# Designing an antibody against NapD

The target is the chaperone NapD, or possibly one domain of it, and the binder is an antibody Fv.

Target sequence: MSAQVIQAEQVQEPPLNILGLVVRCVPDQIGPVRQSICALRGAEIHAEDPAGKLVVTLEQLPGEPPIKAIDQIERISGVVSTSLVYHFCDA

Starting binder: VH: DVQLQESGPSLVKPSQTLSLTCSVTGDSIRRQLWSWIRKFPGNRLEYMGYVFDKELKYYNPSLKSRISITRDTSKNQYYLDLNSVTTEDTATYYCANYRLEYWGQGTLVTVSA VL: DIVLTQSPATLSVTPGNSVSLSCRASQSVDDYLHWYQQKSHESPRLLIKFASTRMSGIPSRFSGSGSGTDFTLSINSVETEDFGMYFCQQSDDDPSTFGGGTKLEIK

A model of the two together, with the target as the first chain:
Amino acid sequence: MSAQVIQAEQVQEPPLNILGLVVRCVPDQIGPVRQSICALRGAEIHAEDPAGKLVVTLEQLPGEPPIKAIDQIERISGVVSTSLVYHFCDA
Amino acid sequence: DVQLQESGPSLVKPSQTLSLTCSVTGDSIRRQLWSWIRKFPGNRLEYMGYVFDKELKYYNPSLKSRISITRDTSKNQYYLDLNSVTTEDTATYYCANYRLEYWGQGTLVTVSA
Amino acid sequence: DIVLTQSPATLSVTPGNSVSLSCRASQSVDDYLHWYQQKSHESPRLLIKFASTRMSGIPSRFSGSGSGTDFTLSINSVETEDFGMYFCQQSDDDPSTFGGGTKLEIK
Repeated sequence: MSAQVIQAEQVQEPPLNILGLVVRCVPDQIGPVRQSICALRGAEIHAEDPAGKLVVTLEQLPGEPPIKAIDQIERISGVVSTSLVYHFCDA
Repeated sequence: DVQLQESGPSLVKPSQTLSLTCSVTGDSIRRQLWSWIRKFPGNRLEYMGYVFDKELKYYNPSLKSRISITRDTSKNQYYLDLNSVTTEDTATYYCANYRLEYWGQGTLVTVSA
Repeated sequence: DIVLTQSPATLSVTPGNSVSLSCRASQSVDDYLHWYQQKSHESPRLLIKFASTRMSGIPSRFSGSGSGTDFTLSINSVETEDFGMYFCQQSDDDPSTFGGGTKLEIK
């Protein structure tokens, strides 16, 4: 009967867009950088290494362009660069 | 090292389409967002837009109905098309990555009858 | 659009002296303010990102400060290779916009 209730809530949200990033930071700052990334809505860390490389996904949030989420990571103290490595759109 | 170079015509007539190519070496264009910027006479800079793919791109609203930015990953190039140009579009056009860290050398495009 | 007003328009300085360049935003841009140098017949070069973070390879005599609406680029002990145009750029609100520039020239 109400199996579609969950789908009705999900239908009201925009299509899911996910950006895959490689974030490079100063190695001795990886801890603070990790915590700052984890505090961002829609961001998840999937891998990291001691050289300061983090593999991150950013989920597109309602009302925010994906590019602003990238900028939020880029501004974190200790972040040297970000590389956009894929884009996934759940069509 | 990443290097960018603009190419295309230096003279375009009013009402035509201005078409430029940015050739990228030293990195794959599929790994970043790539931008076009122009500098008018008098040192005014304008951010025109960026592209990653068909679903992730941005055009300055001042240009939205006239601008298209596209890419060809097999050639490692991306493109600017600006339709219906006027003399007001005379500028030096630059390609750059999204964060404006790497810039091409710029190409002057004059729009004149 | 966010208007960035740079002052002064031209700044004449003797090499060895220090200068400060101003950029004022028409509304807060937090620290999404970046500084570029452009010499004659060259493309712009990013010096400072996010108000105060110096890019790799940029001499330590360049520094940036400020937040919100008022920003400063400082050049301590100006060298002859520093003369040229300086632009600020905001990336807080779309469209990104640039200031009108400050020309740094030899006195």

The target site combines a helical face, from P66 to R75, with a strand running from T82 to H87. The helix carries nonpolar I67 and charged K68, D71, E74 and R75. Initially, the heavy chain covers the strand and I67, while the light chain meets much of the charged surface.

All structures and effects of substitutions here are inferred by computation, not measured. Numbering is sequential along each chain, rather than by an antibody convention. Each design is made from, and compared with, the best so far, called the reference.

## 1. Light-chain Y32V and F50L

Light-chain Y32V and F50L together have a strongly unfavorable predicted effect on binding. In the reference, Y32 lies against target D71 and R75, and F50 against E74 and R75. The variant yields no reliable complex. Smaller aliphatic groups may cover these long side chains poorly, but neither substitution can be blamed alone.

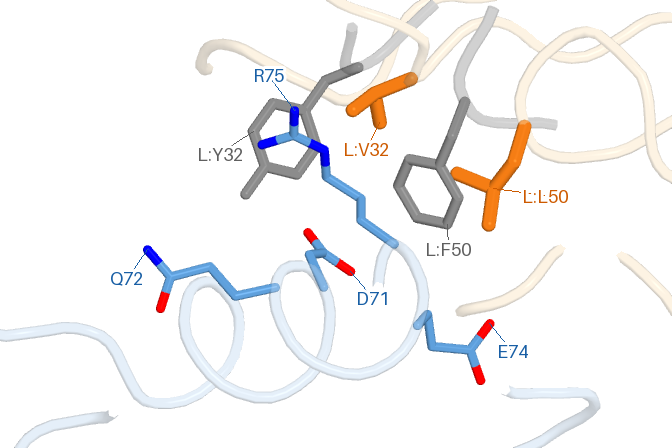
Light-chain Y32V and F50L near target D71, Q72, E74 and R75, with old side chains gray, new ones orange and target residues blue. Only one of the repeated predictions is pictured each time, with dashes for its possible hydrogen bonds; a bond that most other predictions lack is treated as absent in the text.

## 2. Heavy-chain K54A

Heavy-chain K54A leaves the predicted grip about as it was. Neither lysine nor alanine makes a consistent target contact from this CDR-H2 position, so there is probably little to lose. The reference stands.

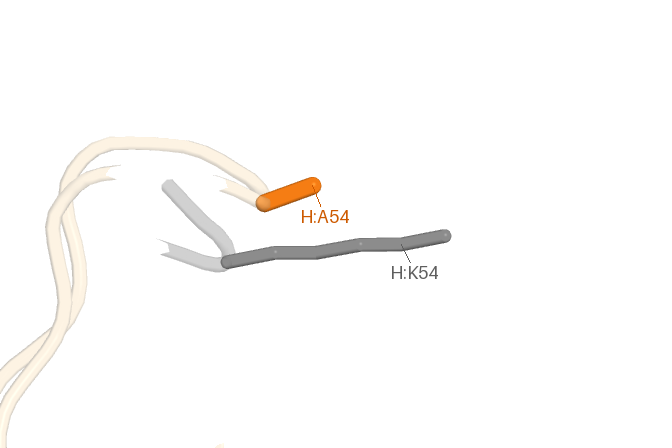
Heavy-chain K54A, with no target residue near enough to draw.

## 3. Light-chain F50Y

With light-chain F50Y, predicted affinity is much higher. This CDR-L2 ring keeps its packing on target R75, gives up E74 and gains a hydrogen bond to D71. Heavy-chain Y98 meanwhile switches its hydrogen bond from D71 to the backbone of target I67. The added hydroxyl plausibly helps by serving a carboxylate while preserving the aromatic surface. This becomes the reference.

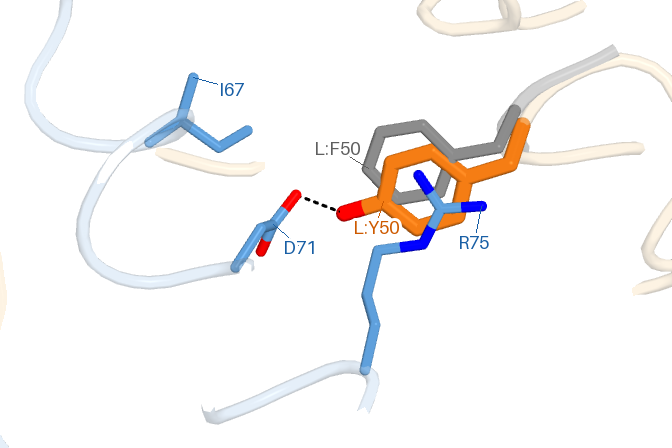
Light-chain F50Y near target I67, D71 and R75, with the old binder laid onto the new pose.

## 4. Light-chain D94Y

If the binder takes light-chain D94Y, the complex is expected to form much less readily. In CDR-L3, aspartate rests against target P65, whereas tyrosine contacts I67. The pose shifts, and heavy-chain Y98 loses its backbone hydrogen bond to I67. The ring may be too bulky for the existing arrangement, and it is not kept.

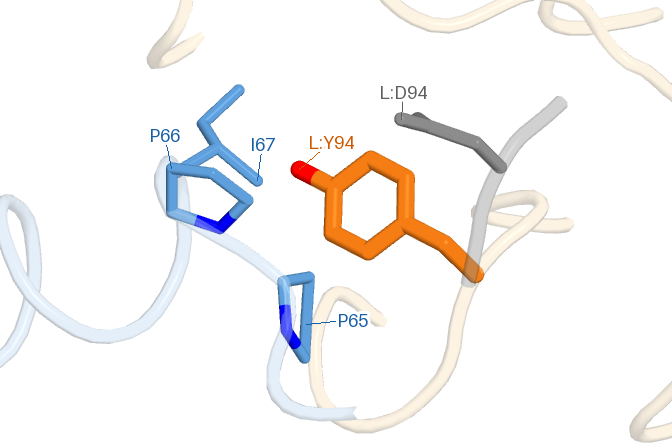
Light-chain D94Y near target P65, P66 and I67.

## 5. Heavy-chain R31N and light-chain Y50F

Heavy-chain R31N with light-chain Y50F gives a binder predicted to be looser than the reference. Either residue at position 31 makes a backbone-to-backbone hydrogen bond with target L84. Phenylalanine at 50 touches target D71 and R75 but cannot hydrogen-bond to D71. Design 3 suggests that the missing hydroxyl is the cost. The pair is dropped.

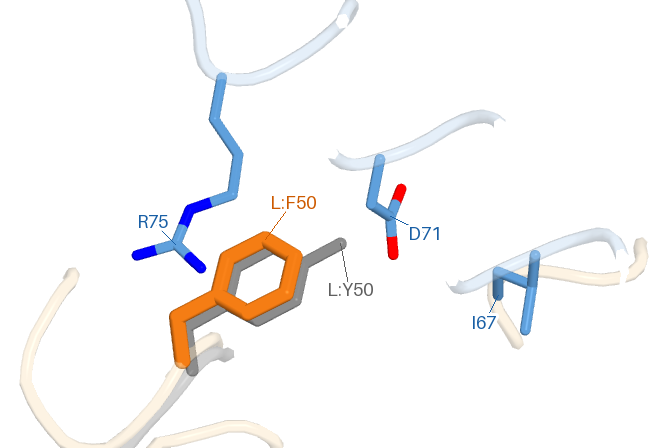
Light-chain Y50F near target I67, D71 and R75.

## 6. Heavy-chain D53K

The computed effect of heavy-chain D53K is strongly unfavorable. The CDR-H2 aspartate hydrogen-bonds to target H87, and with lysine no dependable pose emerges. A longer, positive side chain is probably a poor partner for that histidine, so D53 stays.

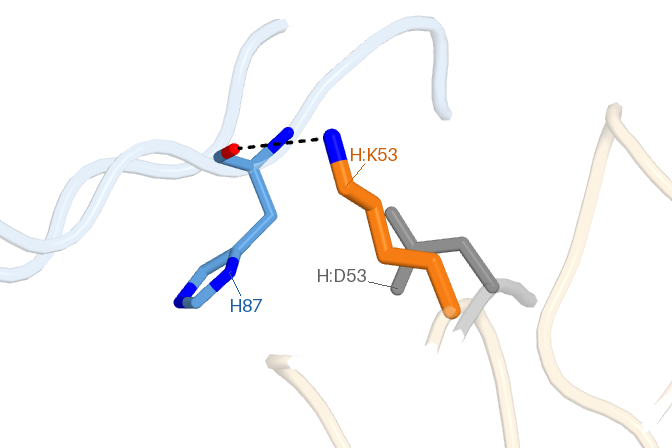
Heavy-chain D53K near target H87.

## 7. Light-chain D93G

Light-chain D93G greatly loosens the modelled grip. Aspartate only grazes target P65, yet the glycine variant has no convincing pose. So slight a contact does not explain the loss; glycine may make CDR-L3 too flexible. D93 stays.

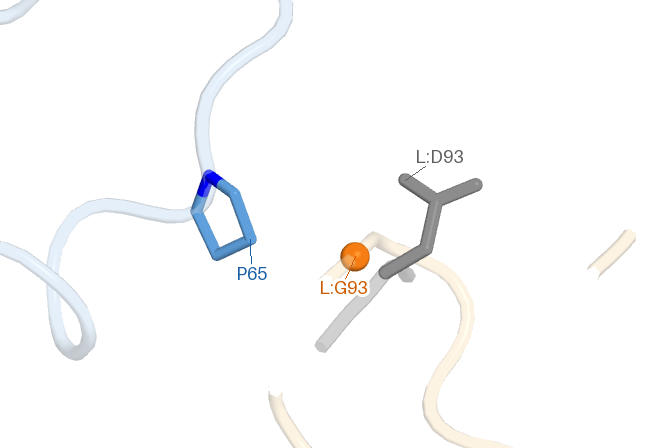
Light-chain D93G near target P65.

## 8. Heavy-chain Y98S

Predicted affinity is higher with heavy-chain Y98S. The CDR-H3 tyrosine packs against target P66 and I67 and hydrogen-bonds to the I67 backbone, while serine just brushes I67. However, heavy-chain L33 and L56 now reach P66, and R99 gains a salt bridge to target E74. Removing bulk may let these neighbors settle, outweighing losses that include the hydrogen bond between heavy-chain D53 and target H87. This becomes the reference.

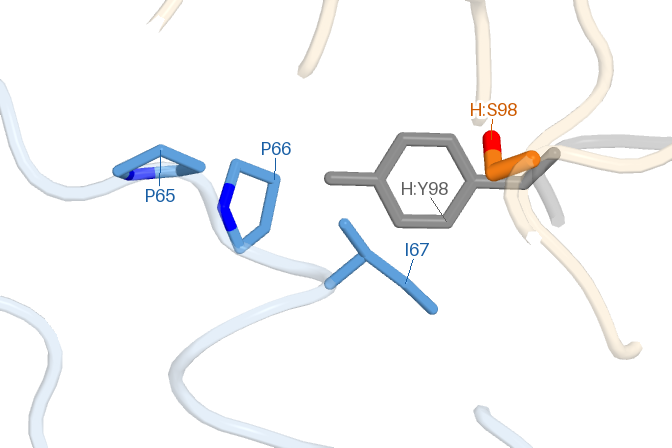
Heavy-chain Y98S near target P65, P66 and I67.

## 9. Heavy-chain Y50T

With heavy-chain Y50T, the complex is expected to form far less readily. This CDR-H2 tyrosine lies against target P66, and its replacement leaves no trustworthy pose. Aromatic rings pack well on proline, and threonine is probably too short to fill the space. Tyrosine is retained.

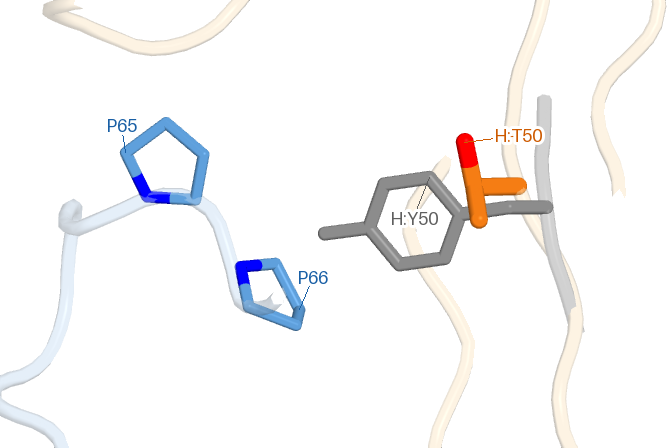
Heavy-chain Y50T near target P65 and P66.

## 10. Heavy-chain F52M and light-chain D93I

Heavy-chain F52M with light-chain D93I is predicted to bind more loosely. Phenylalanine spans target L84, Y86 and H87, but methionine reaches only L84, and the backbone hydrogen bond from heavy-chain R31 disappears. Either residue at light-chain 93 merely skims target G63 and P65. Poorer strand coverage is a plausible cause, though the substitutions are not separated. Neither is kept.

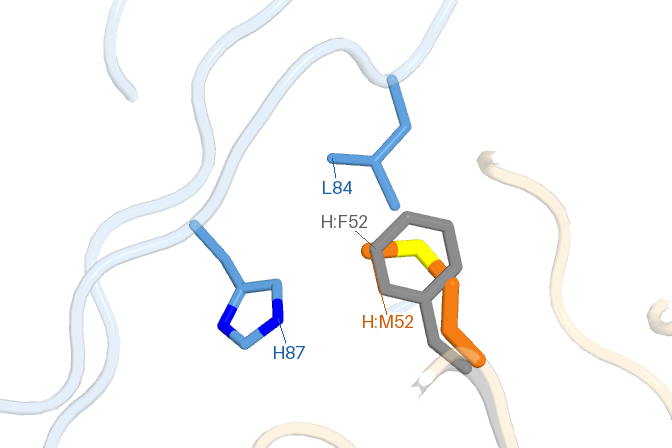
Heavy-chain F52M near target L84 and H87, with the old binder laid onto the new pose.

## 11. Light-chain Y32R

Light-chain Y32R has essentially no predicted effect. In this reference, the CDR-L1 tyrosine packs only against target K68. Arginine does likewise, and its long side chain may supply enough surface to offset bringing two positive charges together. The reference stands.

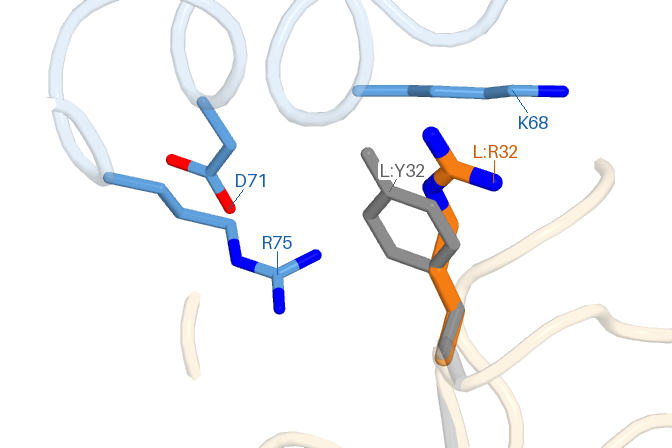
Light-chain Y32R near target K68, D71 and R75.

## 12. Heavy-chain R31N and light-chain Y32W

Heavy-chain R31N and light-chain Y32W together tighten the predicted grip. Tryptophan extends contact from target K68 to D71, Q72 and R75, its broad ring suiting their aliphatic stems. Asparagine keeps the backbone pairing with target L84 and adds packing and another hydrogen bond to that residue's backbone. Heavy-chain Q32 gains a hydrogen bond to the target T82 backbone, and D53 regains its bond to H87. Either substitution could contribute, and both enter the reference.

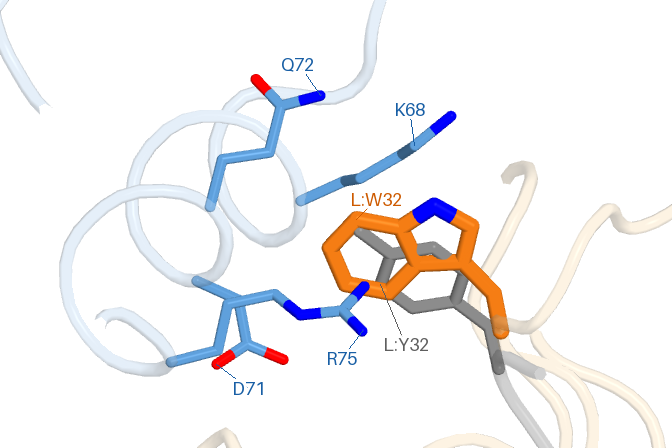
Light-chain Y32W near target K68, D71, Q72 and R75.

## 13. Heavy-chain L56F

Predicted affinity is similar with heavy-chain L56F. Leucine in CDR-H2 touches target P66 and H87, and phenylalanine adds L19 and L84. The patch appears to accept either hydrophobe, but wider contact brings no clear benefit. Leucine stays.

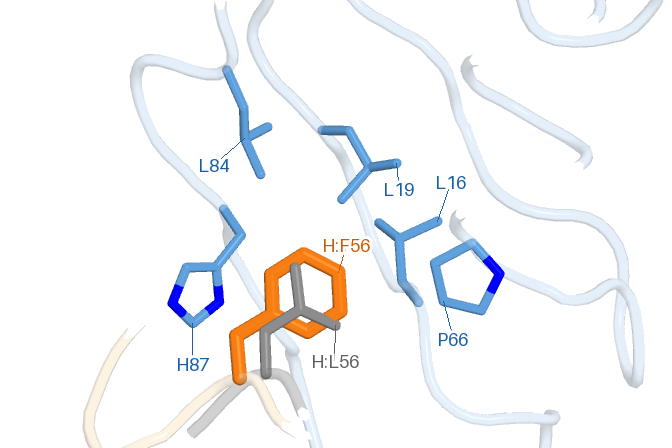
Heavy-chain L56F near target L16, L19, P66, L84 and H87.

## 14. Light-chain D92Y

With light-chain D92Y, the complex should form about as readily, according to the prediction. The CDR-L3 aspartate makes a salt bridge and a backbone hydrogen bond with target K68. Tyrosine replaces these with packing on the lysine, perhaps an even trade. The reference stands.

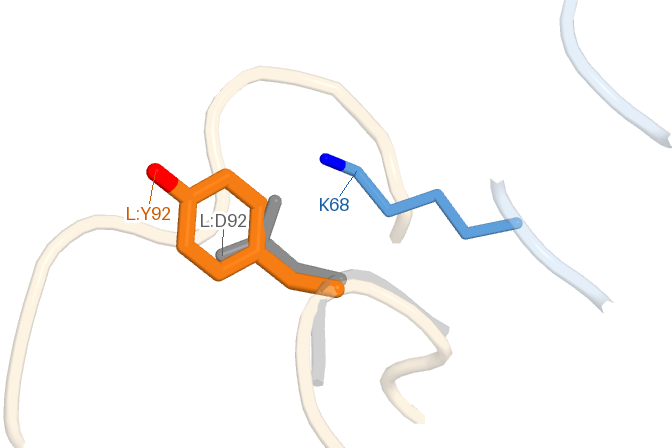
Light-chain D92Y near target K68.

## 15. Heavy-chain Q32E and S98Y

Heavy-chain Q32E with S98Y gives a binder modelled as looser. Glutamate lacks the donor group of glutamine, and the hydrogen bond to the target T82 backbone vanishes. Tyrosine at 98 touches target I70 as well as I67, but restores bulk whose removal helped in design 8. Either could be responsible, and neither is kept.

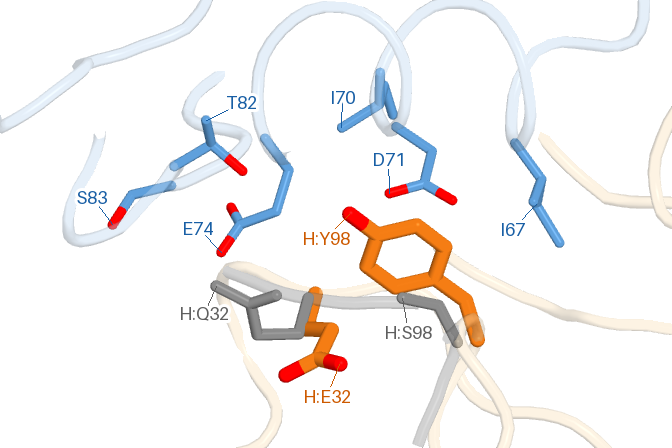
Heavy-chain Q32E and S98Y near target I67, I70, D71, E74, T82 and S83.

## 16. Light-chain W32E

The predicted effect of light-chain W32E is strongly unfavorable. Of the four target residues under the tryptophan, glutamate touches only K68, losing D71, Q72 and R75. Since positive arginine was tolerated here earlier, size probably matters more than matching the lysine's charge; nearby D71 may also repel glutamate. Tryptophan stays.

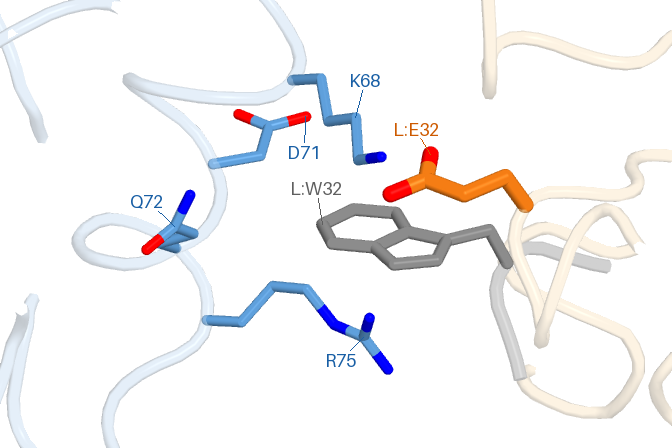
Light-chain W32E near target K68, D71, Q72 and R75.

## 17. Heavy-chain S35F

Heavy-chain S35F loosens the computed grip. The CDR-H1 serine hardly reaches target I67, while phenylalanine packs against it. But heavy-chain Y50 loses I67, and Q32 loses its hydrogen bond to target T82. The ring may crowd its neighbors, and it is not kept.

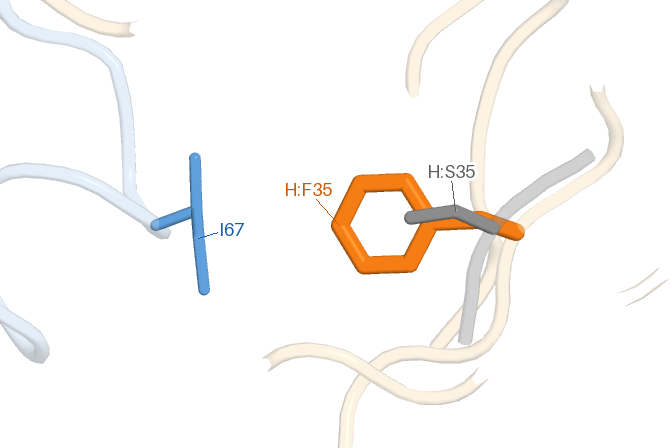
Heavy-chain S35F near target I67.

## What the target wants

The best overall is design 12, carrying heavy-chain R31N and Y98S and light-chain Y32W and F50Y. Its interface is modelled with confidence, and it is predicted to bind much better than the starting antibody.

Final binder: VH: DVQLQESGPSLVKPSQTLSLTCSVTGDSIRNQLWSWIRKFPGNRLEYMGYVFDKELKYYNPSLKSRISITRDTSKNQYYLDLNSVTTEDTATYYCANSRLEYWGQGTLVTVSA VL: DIVLTQSPATLSVTPGNSVSLSCRASQSVDDWLHWYQQKSHESPRLLIKYASTRMSGIPSRFSGSGSGTDFTLSINSVETEDFGMYFCQQSDDDPSTFGGGTKLEIK

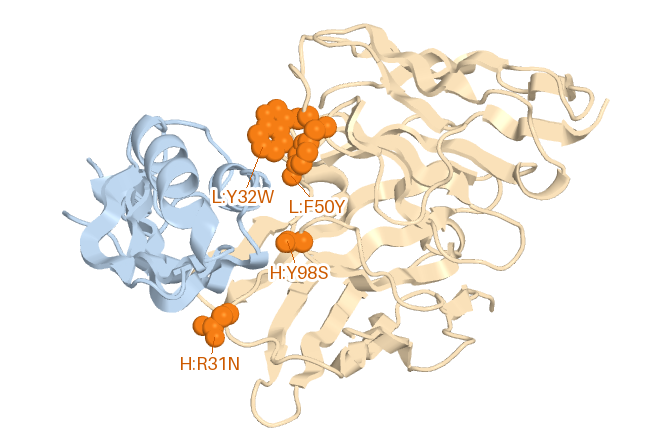
The final complex, with the target pale blue, the binder pale orange and side chains that differ from the start as orange spheres.

On the charged helix, the predictions favor large light-chain aromatics: tyrosine at 50 to hydrogen-bond with target D71, and tryptophan at 32 to cover K68 through R75. Salt bridges accompany them, from heavy-chain R99 to target D71 and E74, and from light-chain D31 and D92 to R75 and K68, though D92 appears replaceable.

Around target P66 and I67, they favor an aromatic at heavy-chain 50, with small residues at 35 and 98. Along the strand, the preferred design uses heavy-chain N31 and Q32 to bond with the target backbone, F52 to cover L84 and H87, and D53 to pair with H87.

The predictions disfavor bulk near target I67, including tyrosine at light-chain 94, as well as glutamate at light-chain 32, glycine at light-chain 93 and lysine at heavy-chain 53. An added contact appears worthwhile only if the neighboring residues still fit.